# Side-chain swaps in a nanobody against a Cupriavidus secretion protein

Target, a secretion protein from Cupriavidus or possibly one domain of it: MDIGTLRNLEKLFRLMDVKPVTIEPRVEIRDGEIQVFMEVRDRRVLLSTMRTVDPYVADAALRSLLTRWSPACMAGVPLRVFRVDDCLFVSGAMPAGSGAELWYRTVRAQRRLLEACTKEEA

Starting nanobody (VHH): QWQLVESGGGLVQAGGSLRLSCTASGFTGEVPPMGWYRQTAGNEREWVAFIKRDGIIFYADSVKGRFTISRDNAKNTVYLQMNSLKPEDTAVYYCAALTLSGSIGFHWGQGTPVTVSS

In silico complex, binder last:
């Protein structure tokens, strides 16, 4: 992991108000029912978020998420959405030369999509 | 069975114009949301223009006012009219479709190269 990527990850964690024990090429952060995954490979950052969904509504939630998506949500980062068992994942590879501010906006956008597409107790 | 076939790329001088076309086949039902991305060597694909199923259009800031996306639903074809081209627009342009059935997600064409010389 290069120094620039490491510094951007440190800034991202401060923006997210989290204190990881170590910064490694694979990092997992839990924030309530949302889990955020970061994987760094050759100066490329893959940001993913995940949520458990009720199996009865999983397909409807997936379609709702895709209907709400637009390029503006994540600066046009191509959306990857998939379901593994009762978990929905939203994933995107960060653009070259991007930094912590775009990464933070992306995590927030992924959270909003996952929260909006599932049934919530208010 | 999903096919996206791009055409219209080539070499053009700065200030010139090109029109890209992308024809989609193998989709069932309504035409999916479609758009254009571009890629230079060593970089991730970058968004250029996108048109959603309901017709709402989005452009990257770097191309607003110069590029126009349009769609012909009868032909399952999306066009990108690129005017006032700059050397910075040099890239391989990929057609993309966002499907909501079968293999859900982004599907890509093979790409069409565009070179803008100064």
């Amino acid at each position: 992991m290069d120094i620039g990527t490491l510094r951007n990850l440190e800034k991202l964690f401060r923006l997210m108000d989290v204190k990881p024990v170590t910064i490694e090429p694979r990092v997992e952060i839990r924030d309530g029912e949302i889990q955020v995954f970061m994987e760094v490979r050759d100066r490329r950052v893959l940001l993913s978020t995940m949520r458990t969904v009720d199996p009865y509504v999983a397909d409807a939630a997936l379609r709702s998420l895709l209907t709400r998506w637009s390029p503006a949500c994540m600066a046009g980062v191509p959306l990857r959405v998939f379901r593994v068992d009762d978990c929905l994942f939203v994933s995107g590879a960060m653009p070259a030369g991007s930094g912590a501010e775009l990464w933070y906006r992306t995590v927030r956008a992924q959270r909003r999509l996952l929260e909006a597409c599932t049934k919530e107790e208010a | 069975q999903w096919q996206l076939v791009e055409s219209g790329g080539g070499l053009v001088q700065a200030g010139g114009s090109l029109r890209l076309s992308c024809t989609a086949s193998g989709f069932t039902g309504e035409v999916p949301p479609m758009g254009w991305y571009r890629q230079t060597a060593g970089n991730e694909r970058e968004w250029v223009a996108f048109i959603k199923r309901d017709g709402i259009i989005f452009y990257a800031d770097s191309v607003k006012g110069r590029f126009t996306i349009s769609r012909d639903n009868a032909k399952n074809t999306v066009y990108l009219q690129m005017n006032s081209l700059k050397p910075e627009d040099t890239a391989v342009y990929y057609c993309a479709a966002l499907t909501l059935s079968g293999s859900i997600g982004f599907h890509w064409g093979q790409g069409t190269p565009v070179t803008v010389s100064s």

The site on the target comprised a helical stretch bearing L62, R63, L66 and T67, a loop region including W69, P71 and P78, and a strand running from R80 to F82. The nanobody's CDR2 met the loop around target W69 and P71, its CDR3 spanned helix and loop, and its framework residues Y37 and W108 rested on target P78.

Every structure and effect reported here came from computer prediction of the interface, not from measurement. Residues are numbered sequentially along each chain, without an antibody numbering scheme. Each trial was made on the best variant so far, the working design, and compared with it.

## Trial 1: F50I/F58K

The swaps F50I/F58K lowered predicted affinity. Binder F50 had lain against target W69 and P71, and binder F58 against target S70 and P71. The variant could not be placed reliably on the target. Aromatic faces pack well on proline, so losing both rings around target P71 was a plausible cause.

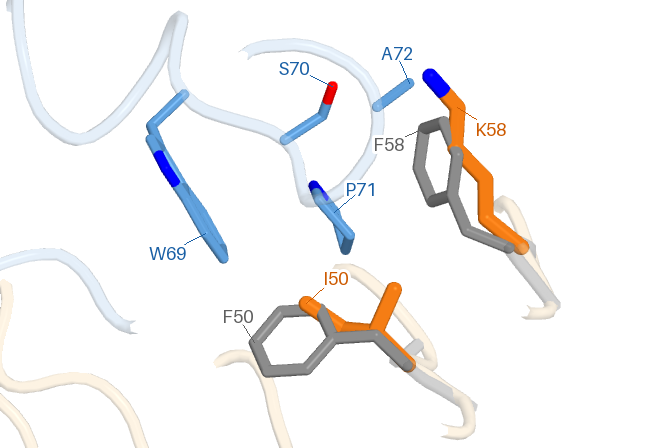
F50I/F58K overlaid on the earlier pose near target W69, S70, P71 and A72, with old side chains gray, new ones orange and target residues blue. These views use one predicted model apiece and draw its polar contacts as dashes; the text goes by what most predictions agree on, which may be fewer bonds.

## Trial 2: L98D/F106Y

Predicted binding was weaker with L98D/F106Y. Both original side chains had touched target W69, and binder F106 also reached target P78 and L79. No dependable pose emerged. Burying aspartate beside a tryptophan would be costly, although the added tyrosine hydroxyl may also have contributed.

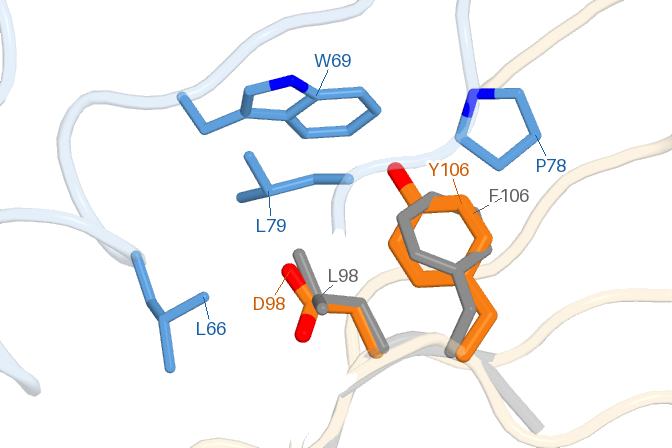
L98D/F106Y superimposed on the earlier pose, with target L66, W69, P78 and L79.

## Trial 3: L98Y/I104F

L98Y/I104F gave lower predicted affinity. Binder L98 had met target W69, while binder I104 sat on the target's helical L62 and L66. The new contacts were uncertain, but two aromatic rings may have been too bulky for spaces that held aliphatic side chains.

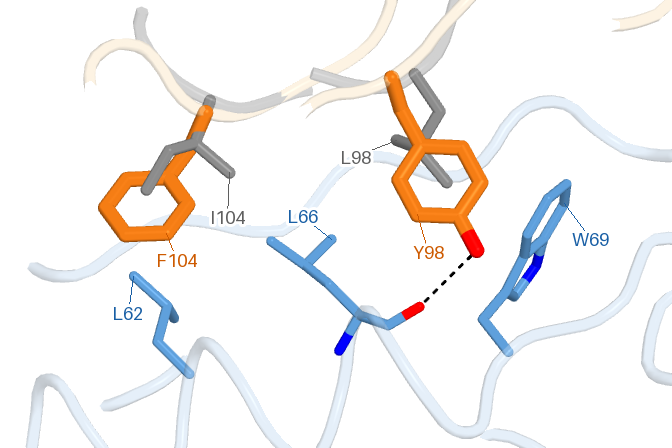
L98Y/I104F beside target L62, L66 and W69.

## Trial 4: I104L/F106G

With I104L/F106G, predicted binding weakened, and the model found no convincing arrangement. Leucine preserved the hydrophobic character that had faced target L62 and L66, though with different branching. Glycine removed the ring covering target W69, P78 and L79 and could have loosened CDR3, making it the likelier culprit.

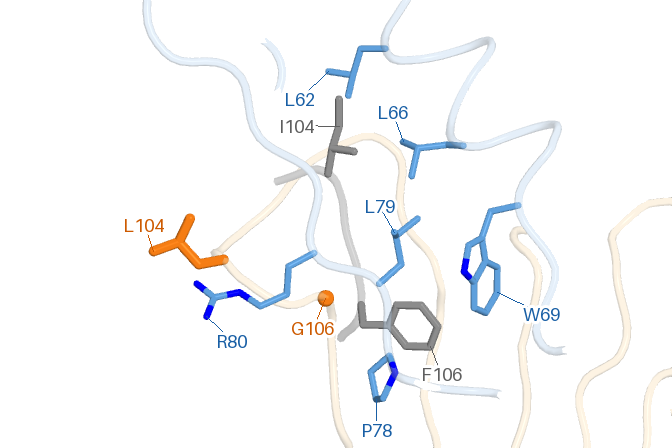
I104L/F106G laid over the earlier pose, among target L62, L66, W69 and P78 to R80.

## Trial 5: F50T/K52Y

Predicted affinity fell with F50T/K52Y. Binder K52 had hydrogen-bonded to the backbone of target T67 and W69, next to the packing of binder F50 on target W69 and P71. The variant's placement was unresolved. Threonine offers less surface than phenylalanine, and tyrosine probably could not mimic a flexible amine reaching two backbone carbonyls.

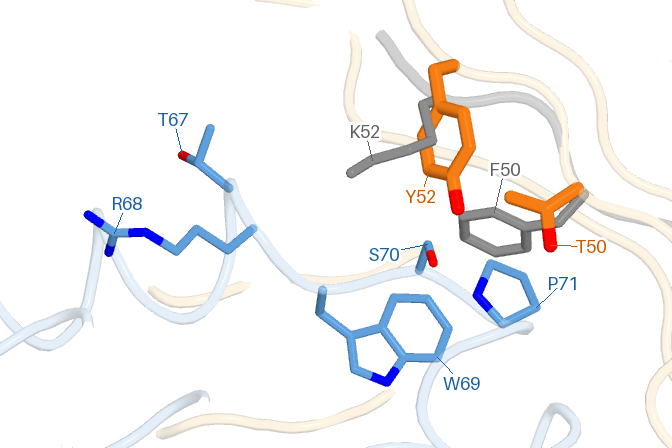
F50T/K52Y on the earlier pose, along target T67 to P71.

## Trial 6: L100K/F106G

The L100K/F106G variant was predicted to bind more weakly and had no trustworthy pose. Binder L100 had leaned on target L66 and made a backbone hydrogen bond to target R63. Lysine would bring positive charge near that arginine, while glycine again removed the ring from target W69, P78 and L79. Either could explain the decline.

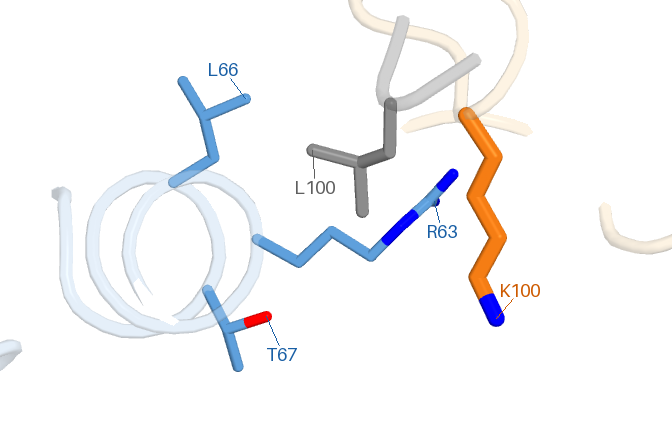
L100K overlaid on the earlier pose, near target R63, L66 and T67.

## Trial 7: F50R/F106Y

F50R/F106Y weakened predicted binding, so the starting sequence remained the working design. Both phenylalanines had contacted target W69, each along with a target proline. The replacements could not be located with confidence, but their added charge and polarity may have suited this nonpolar patch poorly.

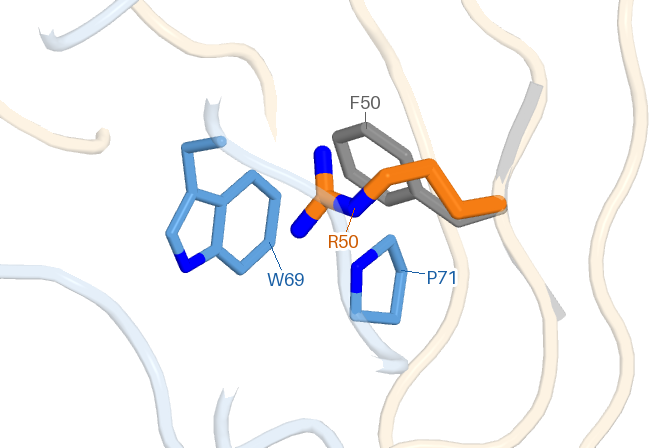
F50R superimposed on the earlier pose, with target W69 and P71.

## Trial 8: F58Y/I104T

Predicted affinity was higher with F58Y/I104T, and both swaps entered the working design. Binder Y58 kept the contacts with target S70 and P71 and extended to A72. Binder T104 gave up the packing on target L62 and L66 and only grazed target R80 and V81.

Elsewhere, binder Y37 gained contact with target G76, and binder L100 lost its backbone hydrogen bond to target R63. The tyrosine's longer reach may have outweighed the losses, but the swaps were not tested separately.

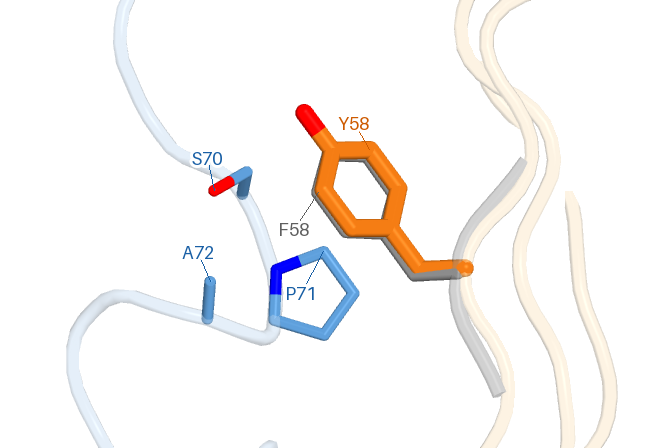
F58Y beside target S70, P71 and A72.

## Trial 9: T104R/F106I

T104R/F106I made predicted binding much weaker, leaving no credible pose. Binder T104 had lain at the edge of target R80 and V81, where an arginine might meet charge repulsion. Binder F106 had covered target W69 and L79, and isoleucine, though hydrophobic, may have been a poor substitute for its flat ring.

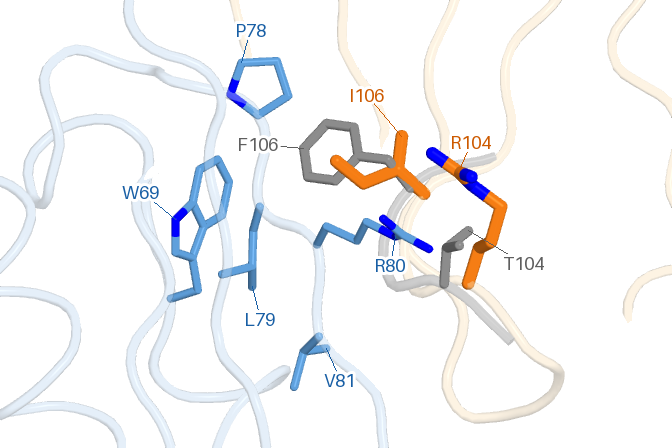
T104R/F106I on the earlier pose, with target W69 and P78 to V81.

## Trial 10: Y58F/G105E

Predicted affinity dropped sharply with Y58F/G105E. The first swap removed the hydroxyl from the ring lying along target S70, P71 and A72. The second put a charged side chain where glycine had just brushed target L66, L79 and V81. The complex was too uncertain for contacts to explain the loss or assign it to either swap.

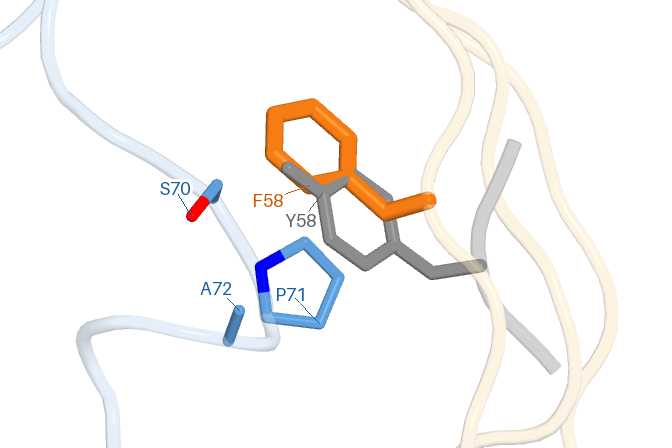
Y58F next to target S70, P71 and A72.

## Trial 11: L98Y/F106E

For L98Y/F106E, predicted binding was far weaker. Binder L98 had nestled against target L66 and W69, and binder F106 against target W69 and L79. Although no reliable structure resulted, crowding by tyrosine and burial of glutamate were both plausible ways to disrupt this hydrophobic cluster.

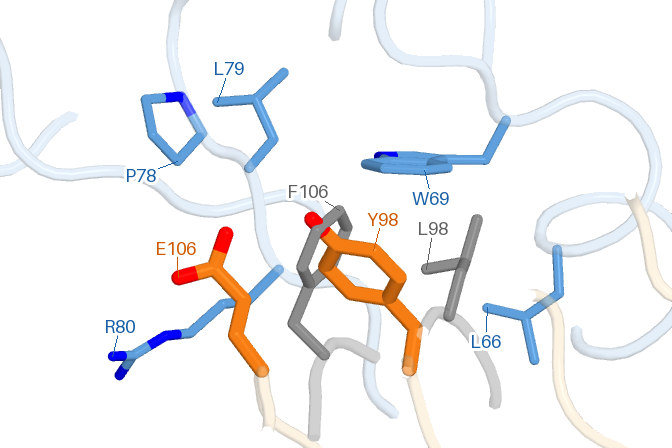
L98Y/F106E among target L66, W69 and P78 to R80.

## Trial 12: K52W/L98M

K52W/L98M led to much lower predicted affinity and an unsettled pose. A bulky indole replaced the amine that had bonded to the backbone of target T67 and W69, probably sacrificing those bonds. Methionine was a milder change for the leucine facing target L66 and W69, but its share remained unknown.

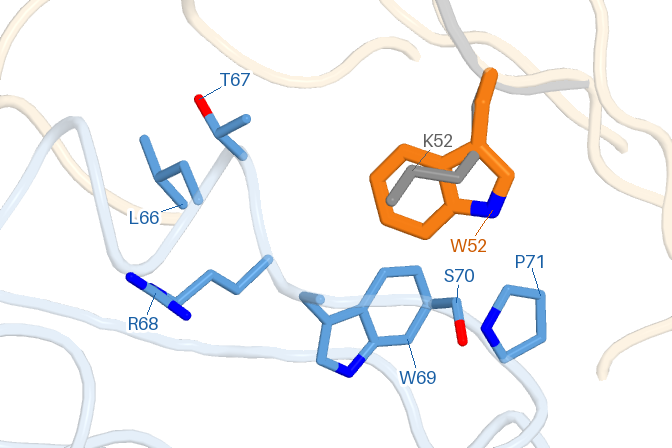
K52W laid over the earlier pose, along target L66 to P71.

## Trial 13: K52E/F106Y

Predicted binding weakened greatly with K52E/F106Y, and the nanobody's position became uncertain. Unlike lysine, a charged glutamate could not donate hydrogen bonds to the carbonyls of target T67 and W69. Tyrosine also added a hydroxyl to the ring that had met target W69 and L79, so both swaps may have mattered.

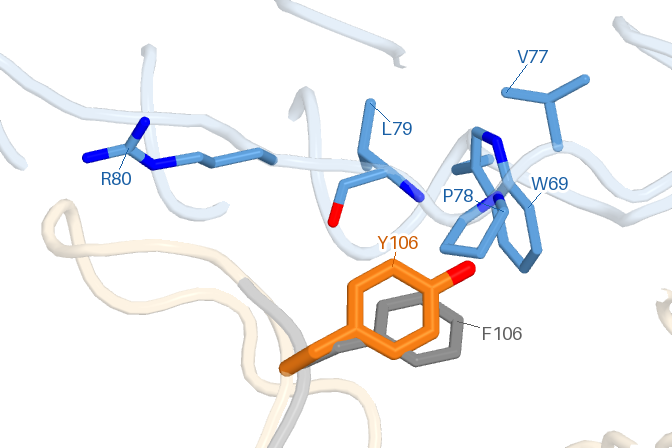
F106Y overlaid on the earlier pose, near target W69 and V77 to R80.

## Trial 14: T104I/G105E

With T104I/G105E, predicted affinity was much higher, and this variant became the working design. The restored binder I104 packed against target L62, L65, L66 and V81 and made a backbone-to-backbone hydrogen bond with that valine. Binder E105 lay along target R80 and formed a salt bridge with it.

Binder S103 also gained contact with target F82, while binder Y37 lost its contacts with target G76 and binder F106 left target L79. Glutamate at 105 had fared poorly in trial 10, alongside binder F58 and T104, so its value seemed to depend on context. Isoleucine may have anchored CDR3 where the charges could pair.

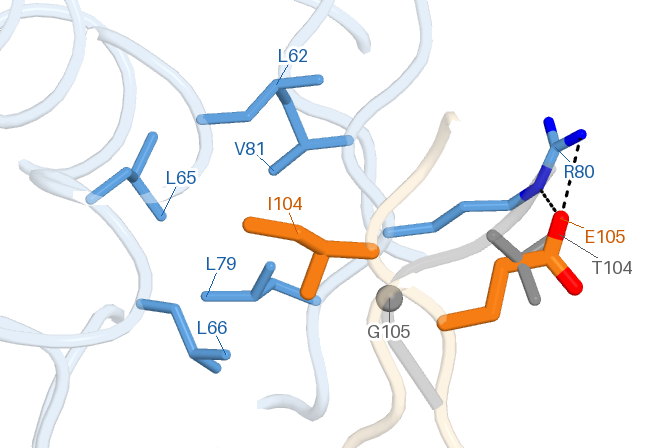
T104I/G105E with target L62, L65, L66 and L79 to V81.

## Trial 15: E105R/F106E

E105R/F106E lowered predicted affinity steeply, and no pose was well supported. Arginine replaced the salt-bridge partner of target R80 with a like charge, while glutamate replaced the ring on target W69 and P78. Moving the acid one position along apparently could not make up for these changes.

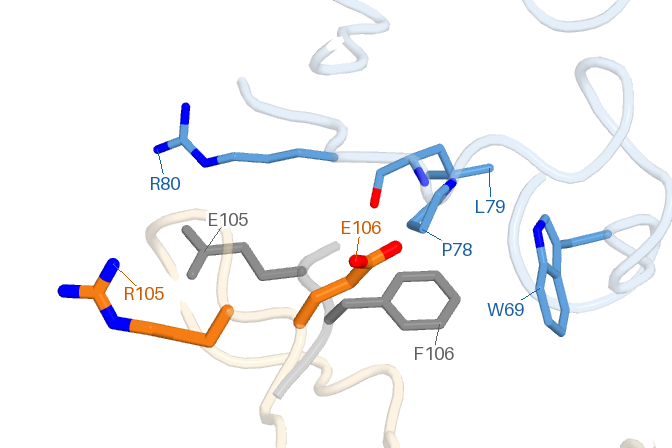
E105R/F106E superimposed on the earlier pose, with target W69 and P78 to R80.

## Trial 16: L100V/I104R

Much weaker predicted binding followed L100V/I104R. Binder L100 had contacted target L62, R63 and L66, and binder I104 had sat between the target's helical leucines and V81. The new geometry was unclear, but valine would have less reach, and arginine would bring a long, charged side chain into a nonpolar patch.

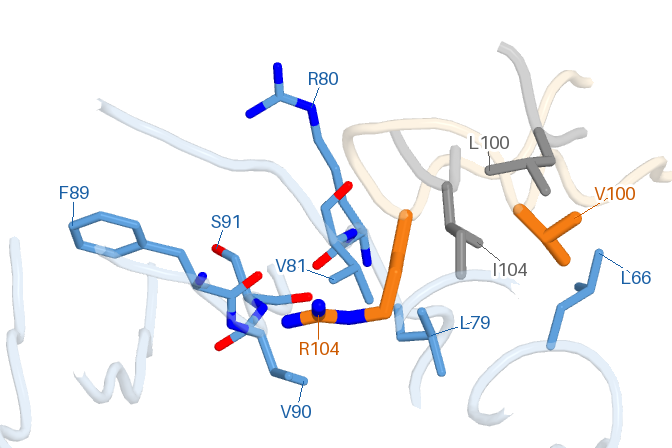
L100V/I104R on the earlier pose, near target L66, L79 to V81 and F89 to S91.

## Trial 17: S103M/F106T

S103M/F106T gave far lower predicted affinity. Binder M103 kept serine's contact with target F82 and added target R80. Binder T106 still touched target P78 and hydrogen-bonded to the backbone of target L79, but no longer reached target W69.

Binder E105 lost its packing and salt bridge with target R80, and binder I104 lost target L65. These losses apparently outweighed the gains, which included binder W47 on target G76 and binder L98 on target L79.

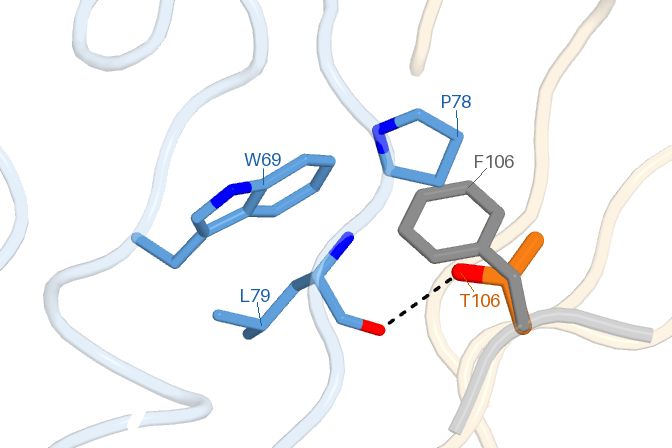
F106T beside target W69, P78 and L79.

## Trial 18: Y58M/S103D

Predicted binding was much weaker with Y58M/S103D, for which the complex could not be modelled confidently. Methionine removed the aromatic face from target S70 and P71, and aspartate put a charge where serine had touched target F82. Either might have disturbed the packing.

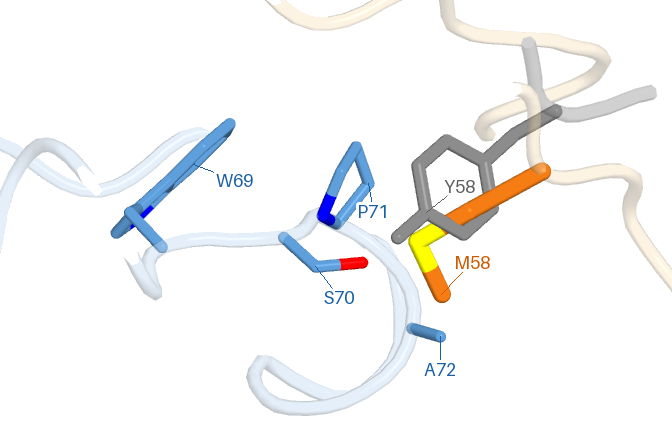
Y58M near target W69 to A72.

## The final design

The best design overall came from trial 14: QWQLVESGGGLVQAGGSLRLSCTASGFTGEVPPMGWYRQTAGNEREWVAFIKRDGIIYYADSVKGRFTISRDNAKNTVYLQMNSLKPEDTAVYYCAALTLSGSIEFHWGQGTPVTVSS

It differed from the start by F58Y/G105E, since position 104 had returned to isoleucine. Its predicted affinity was far higher than that of the start, and its interface was modelled with moderate confidence.

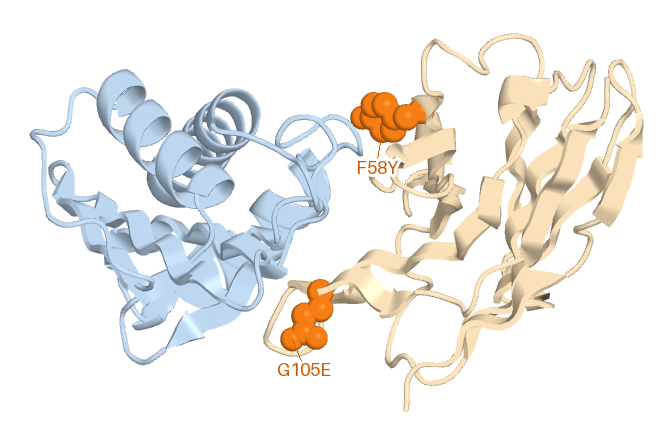
The whole final complex, with the target pale blue, the binder pale orange and the side chains changed by F58Y/G105E as orange spheres.

## What this target wants from a binder

Because swaps came in pairs, the preferences at single positions were inferences. Along the target's loop, the predictions favored aromatic rings: binder F50 and F106 against target W69 and the nearby prolines, and binder Y58 over target S70 and P71. Framework residues Y37, W47 and W108 added packing on the same prolines, and binder K52 supplied a hydrogen-bond donor for the backbone of target T67 and W69.

Against the target's helix, the predictions favored aliphatic side chains, namely binder L98, L100 and I104. At the strand, they favored binder E105 paired with target R80, in the company of binder I104 and Y58, with the small, neutral binder S103 beside target F82.

They disfavored variants that put charge on the hydrophobic patches, enlarged binder L98, replaced binder K52, or removed the ring at binder position 50 or 58. Every variant that replaced binder F106, even with tyrosine, had weaker predicted binding.